# Fitting a minibinder to a strand-and-loop surface

This site poses a problem of mixed chemistry. Exposed nonpolar side chains lie beside acidic ones and stretches of bare backbone, so a binder that covers the greasy parts must also offer partners to the polar groups it takes away from water. The target is a large polyvalent protein associated domain-containing protein from Oscillospiraceae, possibly a single domain of it, and the binder has 74 residues. All structures and outcomes here come from computation, and none from experiment.

Target sequence: MILTINEDAYRFKTLSEFKSSMSRGGDVEFKWKGTDYTLSSIWPNEKMKFSIGPCTRVEKDCTVYDTVDELLEYKVGGDRLRDIITQAEIIDRTL

Starting binder: SLRIELPEFKKEQHTRSVNGFIKMLAELYGVSYRYEDNGKIIVVEGAELSPEEQERVYKKFKKRLRRFIAYLQN

This is the structural model for those sequences.
């Protein structure tokens, strides 16, 4: 069993890798400072947008951004997403 | 295969958005799809995927599609 390889496949090694994944319509579930977050590409007016918020069964806390660059400024426990996404524990994501 | 019932949307733009989202998901996950029952059902097939990957992909496809549909209806 090669667990390390599977876990490395989920990690975003660079910010560029993250941007590419989101631009392809990807999604991410990650943990940071004890809280789980869900992040998804959505298609509300035939244009891709990005939704992010703490993992919940309701969507009231989700924020929607028009671009990945704006999404990267989202605050996760006081930290910018761009600064922590390559270090966060990735629970699941689009490969 | 995965079979998902699609609601009727009042707005034609929502129908187009859902169709585009389905196409994007199918390309992303490497699966095929077709419409049945006059567009009321979508059938998703990952015939080239292992059974384990099929289960994972079908679960994710369904979850993402239903969540997006709910977003449009709110």
């Amino acid at each position: 069993m090669i667990l390390t390889i599977n876990e490395d496949a989920y990690r975003f090694k660079t910010l560029s890798e993250f941007k590419s994944s989101m631009s392809r319509g990807g999604d991410v579930e990650f943990k940071w400072k004890g809280t789980d977050y869900t992040l998804s590409s959505i298609w509300p007016n035939e244009k891709m947008k990005f939704s992010i918020g703490p993992c919940t069964r309701v969507e009231k806390d989700c924020t929607v951004y028009d671009t990945v660059d704006e999404l990267l400024e989202y605050k996760v426990g006081g930290d910018r997403l761009r600064d922590i996404i390559t270090q966060a524990e990735i629970i699941d994501r689009t490969l | 295969s995965l079979r998902i019932e699609l609601p009727e949307f009042k707005k034609e733009q929502h129908t187009r958005s859902v169709n585009g989202f389905i196409k994007m998901l199918a390309e992303l996950y490497g699966v095929s799809y077709r419409y049945e029952d006059n567009g009321k059902i979508i059938v998703v097939e990952g015939a080239e995927l292992s059974p384990e990957e099929q289960e994972r992909v079908y679960k994710k496809f369904k979850k993402r599609l239903r969540r997006f549909i709910a977003y449009l209806q709110n």

Two binder helices face the target. Each variant is made from, and compared with, the parent sequence, meaning the best design up to that point.

## The nonpolar patch and its polar edge

What does F21I do to binding?

Result: It is predicted to impair binding severely. In the parent sequence, Phe21 of the binder's first helix rests against target Ile42 and Trp43. With isoleucine, the binder cannot be placed reliably on the target. Both residues are hydrophobic, so shape is the likely issue: a short, branched chain cannot offer the reach or flat face of a ring. Phe21 stays.

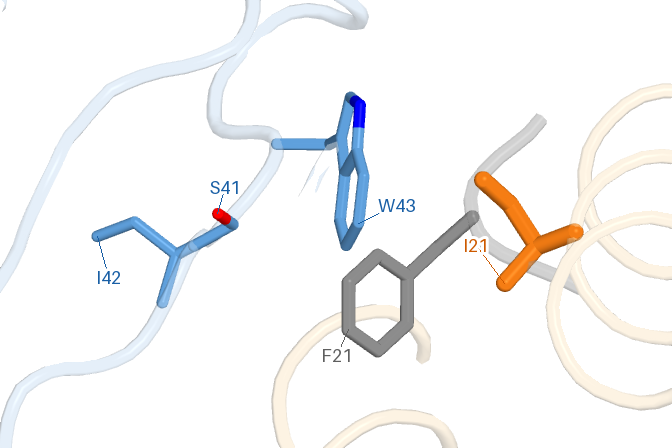
F21I beside target Ser41, Ile42 and Trp43, with the old side chain gray, the new one orange and target residues blue. The close-ups each come from a single predicted structure, whose polar contacts are dashed; only those that persist from model to model count as bonds in the text.

Does the R67Y+Y71W variant lose affinity for the target?

Result: No, it gains predicted affinity. Both positions lie on the binder's second helix. Arg67 forms a salt bridge with target Glu59, whereas Tyr67 lies against target Ile42 and Ser51 and hydrogen-bonds to that serine. Trp71 keeps the contacts of Tyr71 with target Ile42, Pro44 and Val64, and also reaches Glu59. Broader aromatic cover probably outweighs the lost ion pair, though the credit cannot be divided between the mutations. This variant becomes the parent sequence.

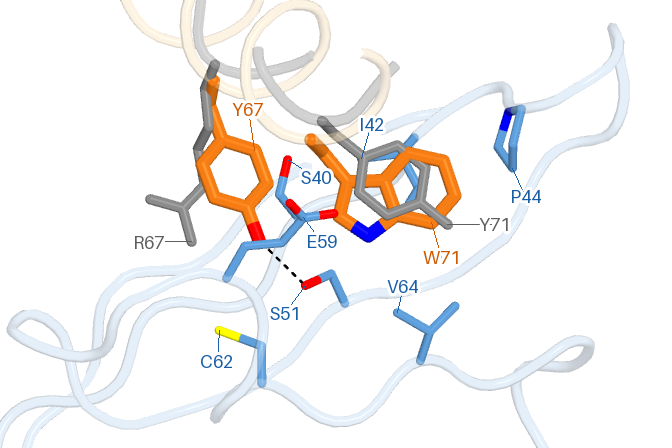
R67Y+Y71W among target Ser40, Ile42, Pro44, Ser51, Glu59, Cys62 and Val64.

Is a colleague right to think that R64N binds more poorly than the parent sequence?

Result: Yes, the prediction is much poorer. From the second helix, Arg64 hydrogen-bonds to the backbone of target Gly25, Gly26 and Ser41 while leaning on Asp27. The asparagine variant has no dependable bound arrangement. Arginine's long chain ends in a fan of hydrogen-bond donors, well suited to backbone carbonyls, and asparagine is probably too short to bridge them. Arg64 is retained.

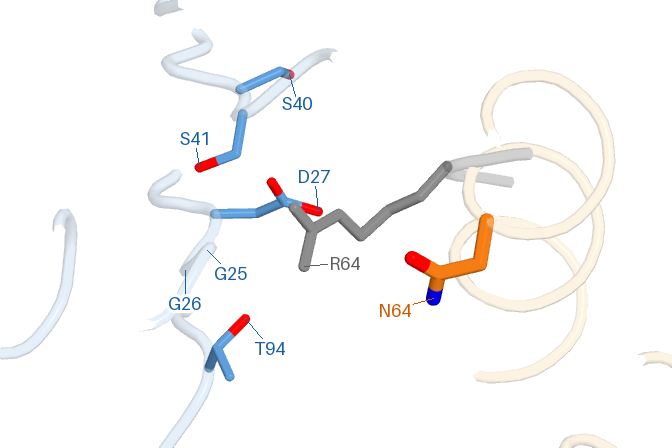
R64N with target Gly25, Gly26, Asp27, Ser40, Ser41 and Thr94.

Does R56S+F68H bind more tightly or more loosely than the parent sequence?

Result: Far more loosely, by prediction. On the second helix, Arg56 has no persistent target partner, while Phe68 covers target Ile42, Trp43 and Pro44. After the mutations, the binder's position is uncertain. A smaller, more polar histidine plausibly suits that nonpolar patch badly, but the serine may also contribute. Neither mutation is kept.

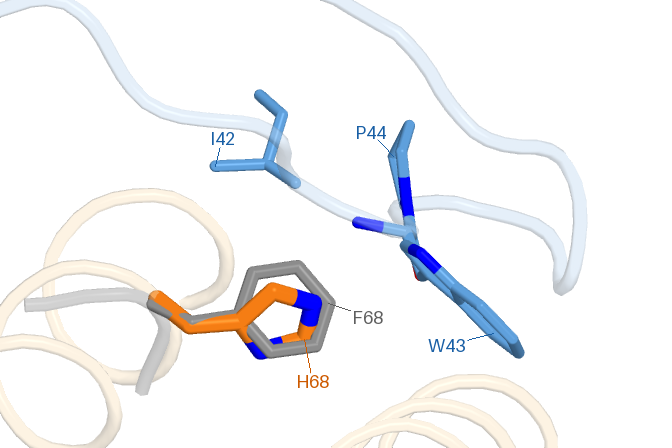
F68H next to target Ile42, Trp43 and Pro44.

How does Y67R+F68L affect binding?

Result: It greatly weakens predicted binding. The restored Arg67 touches target Thr38 and Ile42 and hydrogen-bonds to Ser40, giving up tyrosine's bond to Ser51 without recovering the Glu59 salt bridge. Leu68 still meets target Ile42 and Pro44 but misses Trp43. Binder Ser17 and Leu72 now touch target Pro44, and binder Phe21 touches target Ser41, yet these additions apparently cannot replace the two rings. The cost belongs to the pair, and the parent sequence stands.

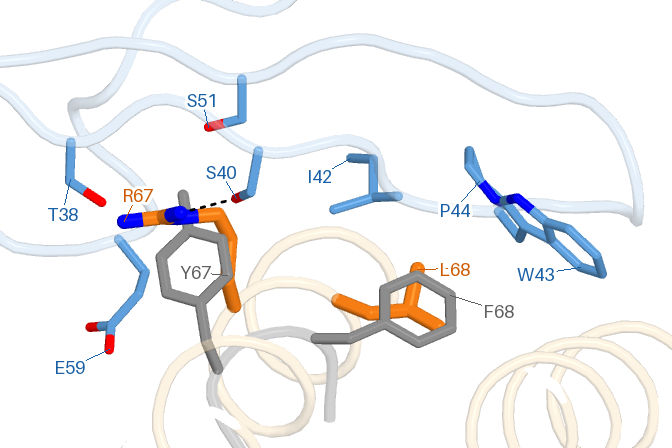
Y67R+F68L with target Thr38, Ser40, Ile42, Trp43, Pro44, Ser51 and Glu59.

## Along the second helix

Does K62E cost the binder affinity?

Result: No, computed affinity rises. Neither lysine nor glutamate at binder position 62 makes a lasting contact with the target, so the contacts do not explain the gain. This helix is rich in lysine and arginine, and an acidic residue might ease repulsion within it, but that is conjecture. K62E is carried forward.

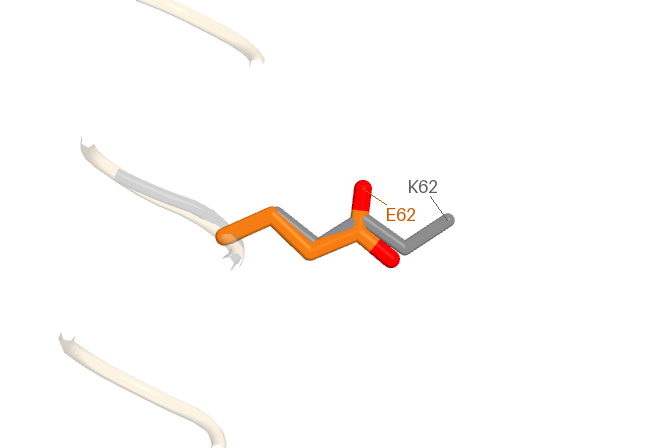
K62E, with no target residue close enough to be drawn.

Is it true that R56V binds more poorly than the parent sequence?

Result: Yes, it is expected to bind much more poorly. Binder Arg56 only grazes target Tyr10, yet the valine variant yields no trustworthy complex. So faint a contact hardly explains the loss. Valine and the earlier serine both remove a positive charge and favor helices less than arginine does, and either effect could matter. This outcome also cautions against blaming histidine alone for R56S+F68H. Arg56 remains.

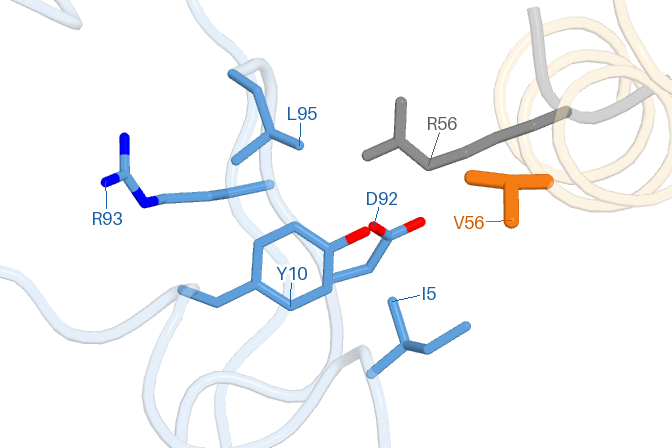
R56V near target Ile5, Tyr10, Asp92, Arg93 and Leu95.

Is binding tighter or looser with E52Y+A70P?

Result: Much looser in the model. Binder Glu52 has no regular target contact, and Ala70 just brushes target Glu59. With both replaced, no convincing binding mode emerges. Proline lacks the amide hydrogen that a helix needs and could distort the turn carrying binder Trp71, although the tyrosine's share is unknown. The pair is dropped.

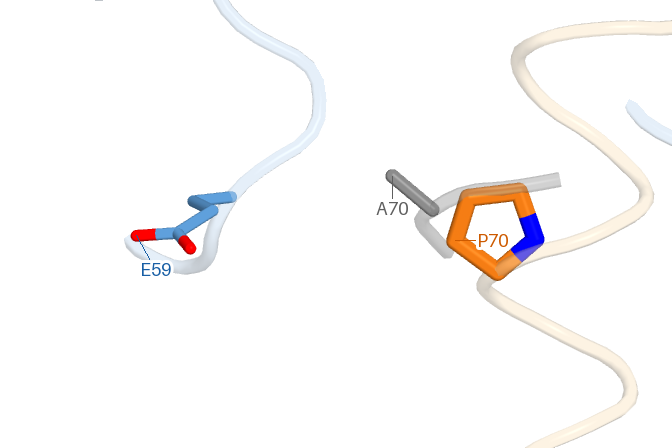
A70P beside target Glu59.

What happens to binding with E52D+Y67M?

Result: Predicted binding falls sharply, and the binder has no well-defined placement. Aspartate keeps the charge at binder position 52 on a shorter chain. Methionine removes both the ring that lies on target Ile42 and the hydroxyl that bonds to target Ser51. That loss is an appealing explanation, but this variant cannot separate it from the aspartate's effect. Glu52 and Tyr67 stay.

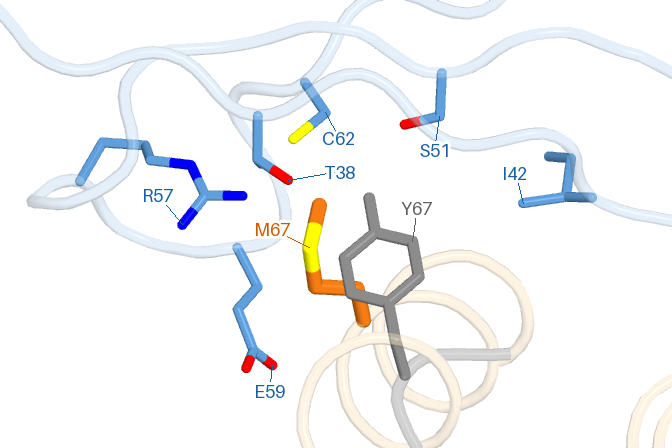
Y67M among target Thr38, Ile42, Ser51, Arg57, Glu59 and Cys62.

Does the W71S variant lose affinity?

Result: Yes, a great deal of predicted affinity is lost. Near the end of the helix, Trp71 spreads over target Ile42, Pro44 and Val64. With serine, the model cannot settle on a complex. A small polar side chain presumably leaves bare the surface that tryptophan, or the original tyrosine, covers. Trp71 is kept.

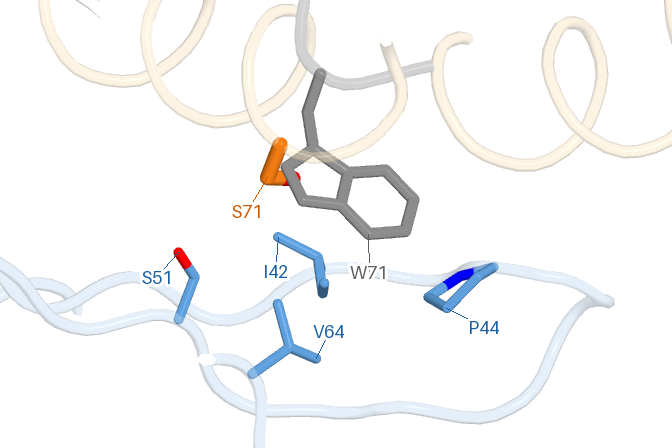
W71S with target Ile42, Pro44, Ser51 and Val64.

## The first helix and the target loop

A colleague expects Q13H to bind more poorly than the parent sequence. Do the predictions agree?

Result: They do, by a wide margin. Binder Gln13 nestles against Asn45 in the target loop and hydrogen-bonds to it. The histidine variant has no reliable docked position. Histidine can form hydrogen bonds too, but its rigid ring may fit this loop less well than a flexible amide does. Gln13 stays.

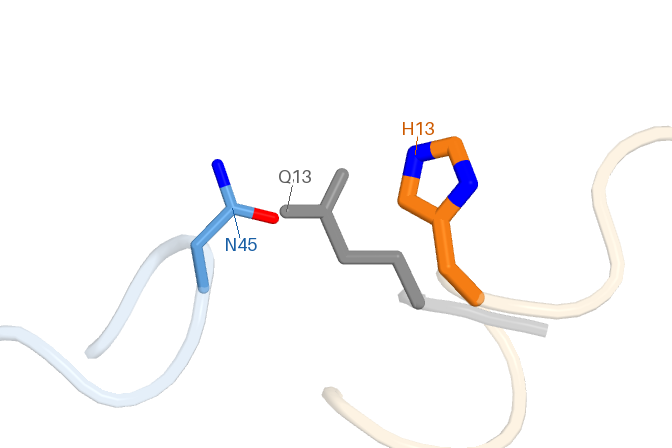
Q13H beside target Asn45.

Does R16I tighten or loosen binding?

Result: It loosens modelled binding greatly, leaving the complex ill defined. Binder Arg16 makes only glancing contact with target Glu46 in this parent sequence, although the two form a salt bridge in the starting design. A long, positive side chain probably suits the acidic loop even without a fixed ion pair, and isoleucine offers neither charge nor reach. The mutation is discarded.

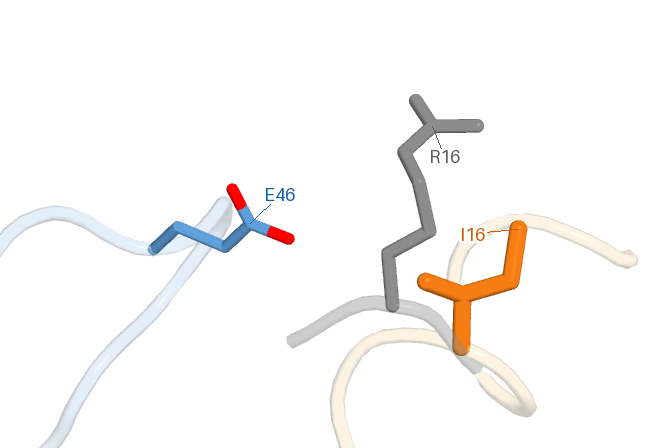
R16I beside target Glu46.

## Across both helices

What effect does E52V have on binding?

Result: It markedly impairs predicted binding. Neither glutamate nor valine at this second-helix position holds a target contact, but elsewhere binder Tyr29 loses its hydrogen bond and close fit with target Thr94. The effect seems indirect, perhaps through helix stability or alignment, and the local contacts do not explain it. Since position 52 matters alone, the earlier paired losses cannot simply be assigned to A70P or Y67M. Glu52 is retained.

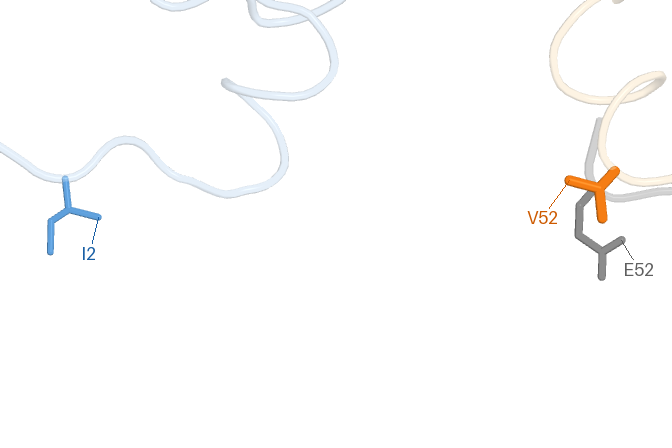
E52V near target Ile2.

Is affinity lost with F68Y?

Result: Yes, computed affinity is lower. Tyr68 keeps phenylalanine's contacts with target Ile42, Trp43 and Pro44 and adds a hydrogen bond to the Trp43 backbone. However, binder Gln13 loses its bond to target Asn45, and binder Ser17 loses its bonds to the backbone of target Asn45 and Glu46. Making room for the hydroxyl may shift the loop relative to the first helix, costing more than the new bond returns. Phe68 stays.

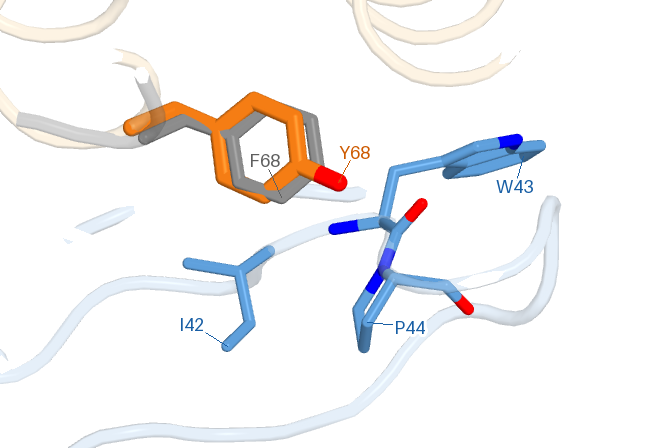
F68Y against target Ile42, Trp43 and Pro44.

Would a colleague be right that H14D binds more poorly than the parent sequence?

Result: No, it is predicted to bind more strongly. Position 14, on the first helix, has no sustained target contact with either side chain, but its neighbors adjust. Binder Arg16 settles against target Glu46, and binder Ser17 gains a hydrogen bond to the backbone of target Trp43. Binder Gln13 loses its bond to target Asn45, so that bond alone is unlikely to explain the Q13H outcome. Aspartate may subtly reseat the helix against the loop. H14D joins the parent sequence.

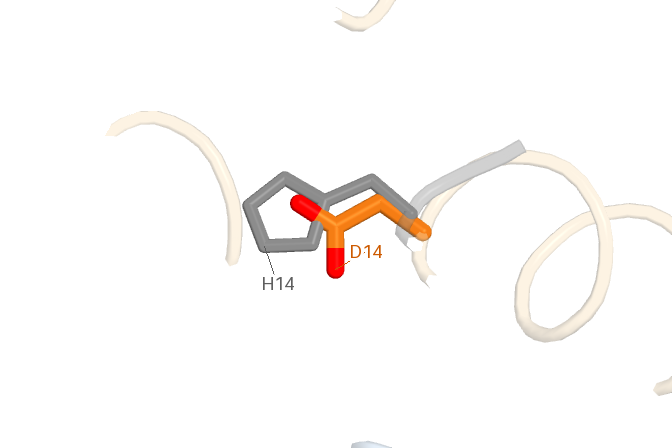
H14D, with no target residue near enough to be drawn.

Compared with the parent sequence, does K63D bind more tightly or more loosely?

Result: More loosely, according to the model. Lys63, on the second helix, forms a salt bridge with target Glu29, whereas aspartate finds no partner and probably faces repulsion there. Binder Arg56 gains a salt bridge with target Asp92, but binder Leu28 leaves target Arg24 and binder Tyr29 loses its hold on target Thr94. Lys63 is kept.

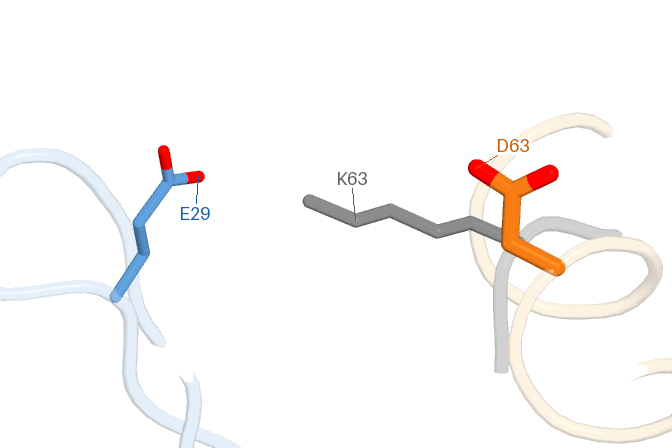
K63D beside target Glu29.

## What this target wants from a binder

The best design carries H14D+K62E+R67Y+Y71W. It is predicted to bind far better than the starting design, with a confidently modelled interface.

Final binder: SLRIELPEFKKEQDTRSVNGFIKMLAELYGVSYRYEDNGKIIVVEGAELSPEEQERVYKKFEKRLRYFIAWLQN

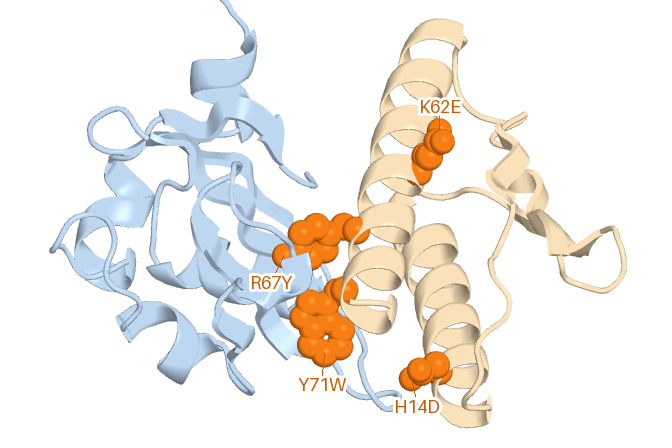
The final complex, with the target pale blue, the binder pale orange and side chains that differ from the start shown as orange spheres.

The predictions favor aromatic cover around target Ile42, Trp43 and Pro44: phenylalanine at binder positions 21 and 68, tyrosine at 67 to reach target Ser51, and tryptophan at 71 to extend over target Val64. Binder Met24, Leu28 and Tyr29 continue the interface toward target Arg24, Gly25 and Thr94, though they are not varied here.

Around that core, the predictions favor long, positive side chains. Binder Arg64 bonds to exposed target backbone, Lys63 pairs with target Glu29, Arg16 with target Glu46, and the unvaried binder Lys60 with target Asp27 and Asp92. Binder Gln13 and Ser17 give the target loop a polar face to rest on. Away from close contact, the preferred binder residues are Asp14, Glu52, Arg56 and Glu62, for less certain reasons.

The predictions argue against shrinking the aromatic residues, adding a hydroxyl at position 68, shortening Arg64, placing an acid opposite target Glu29, or assuming that a position with few contacts is free to change.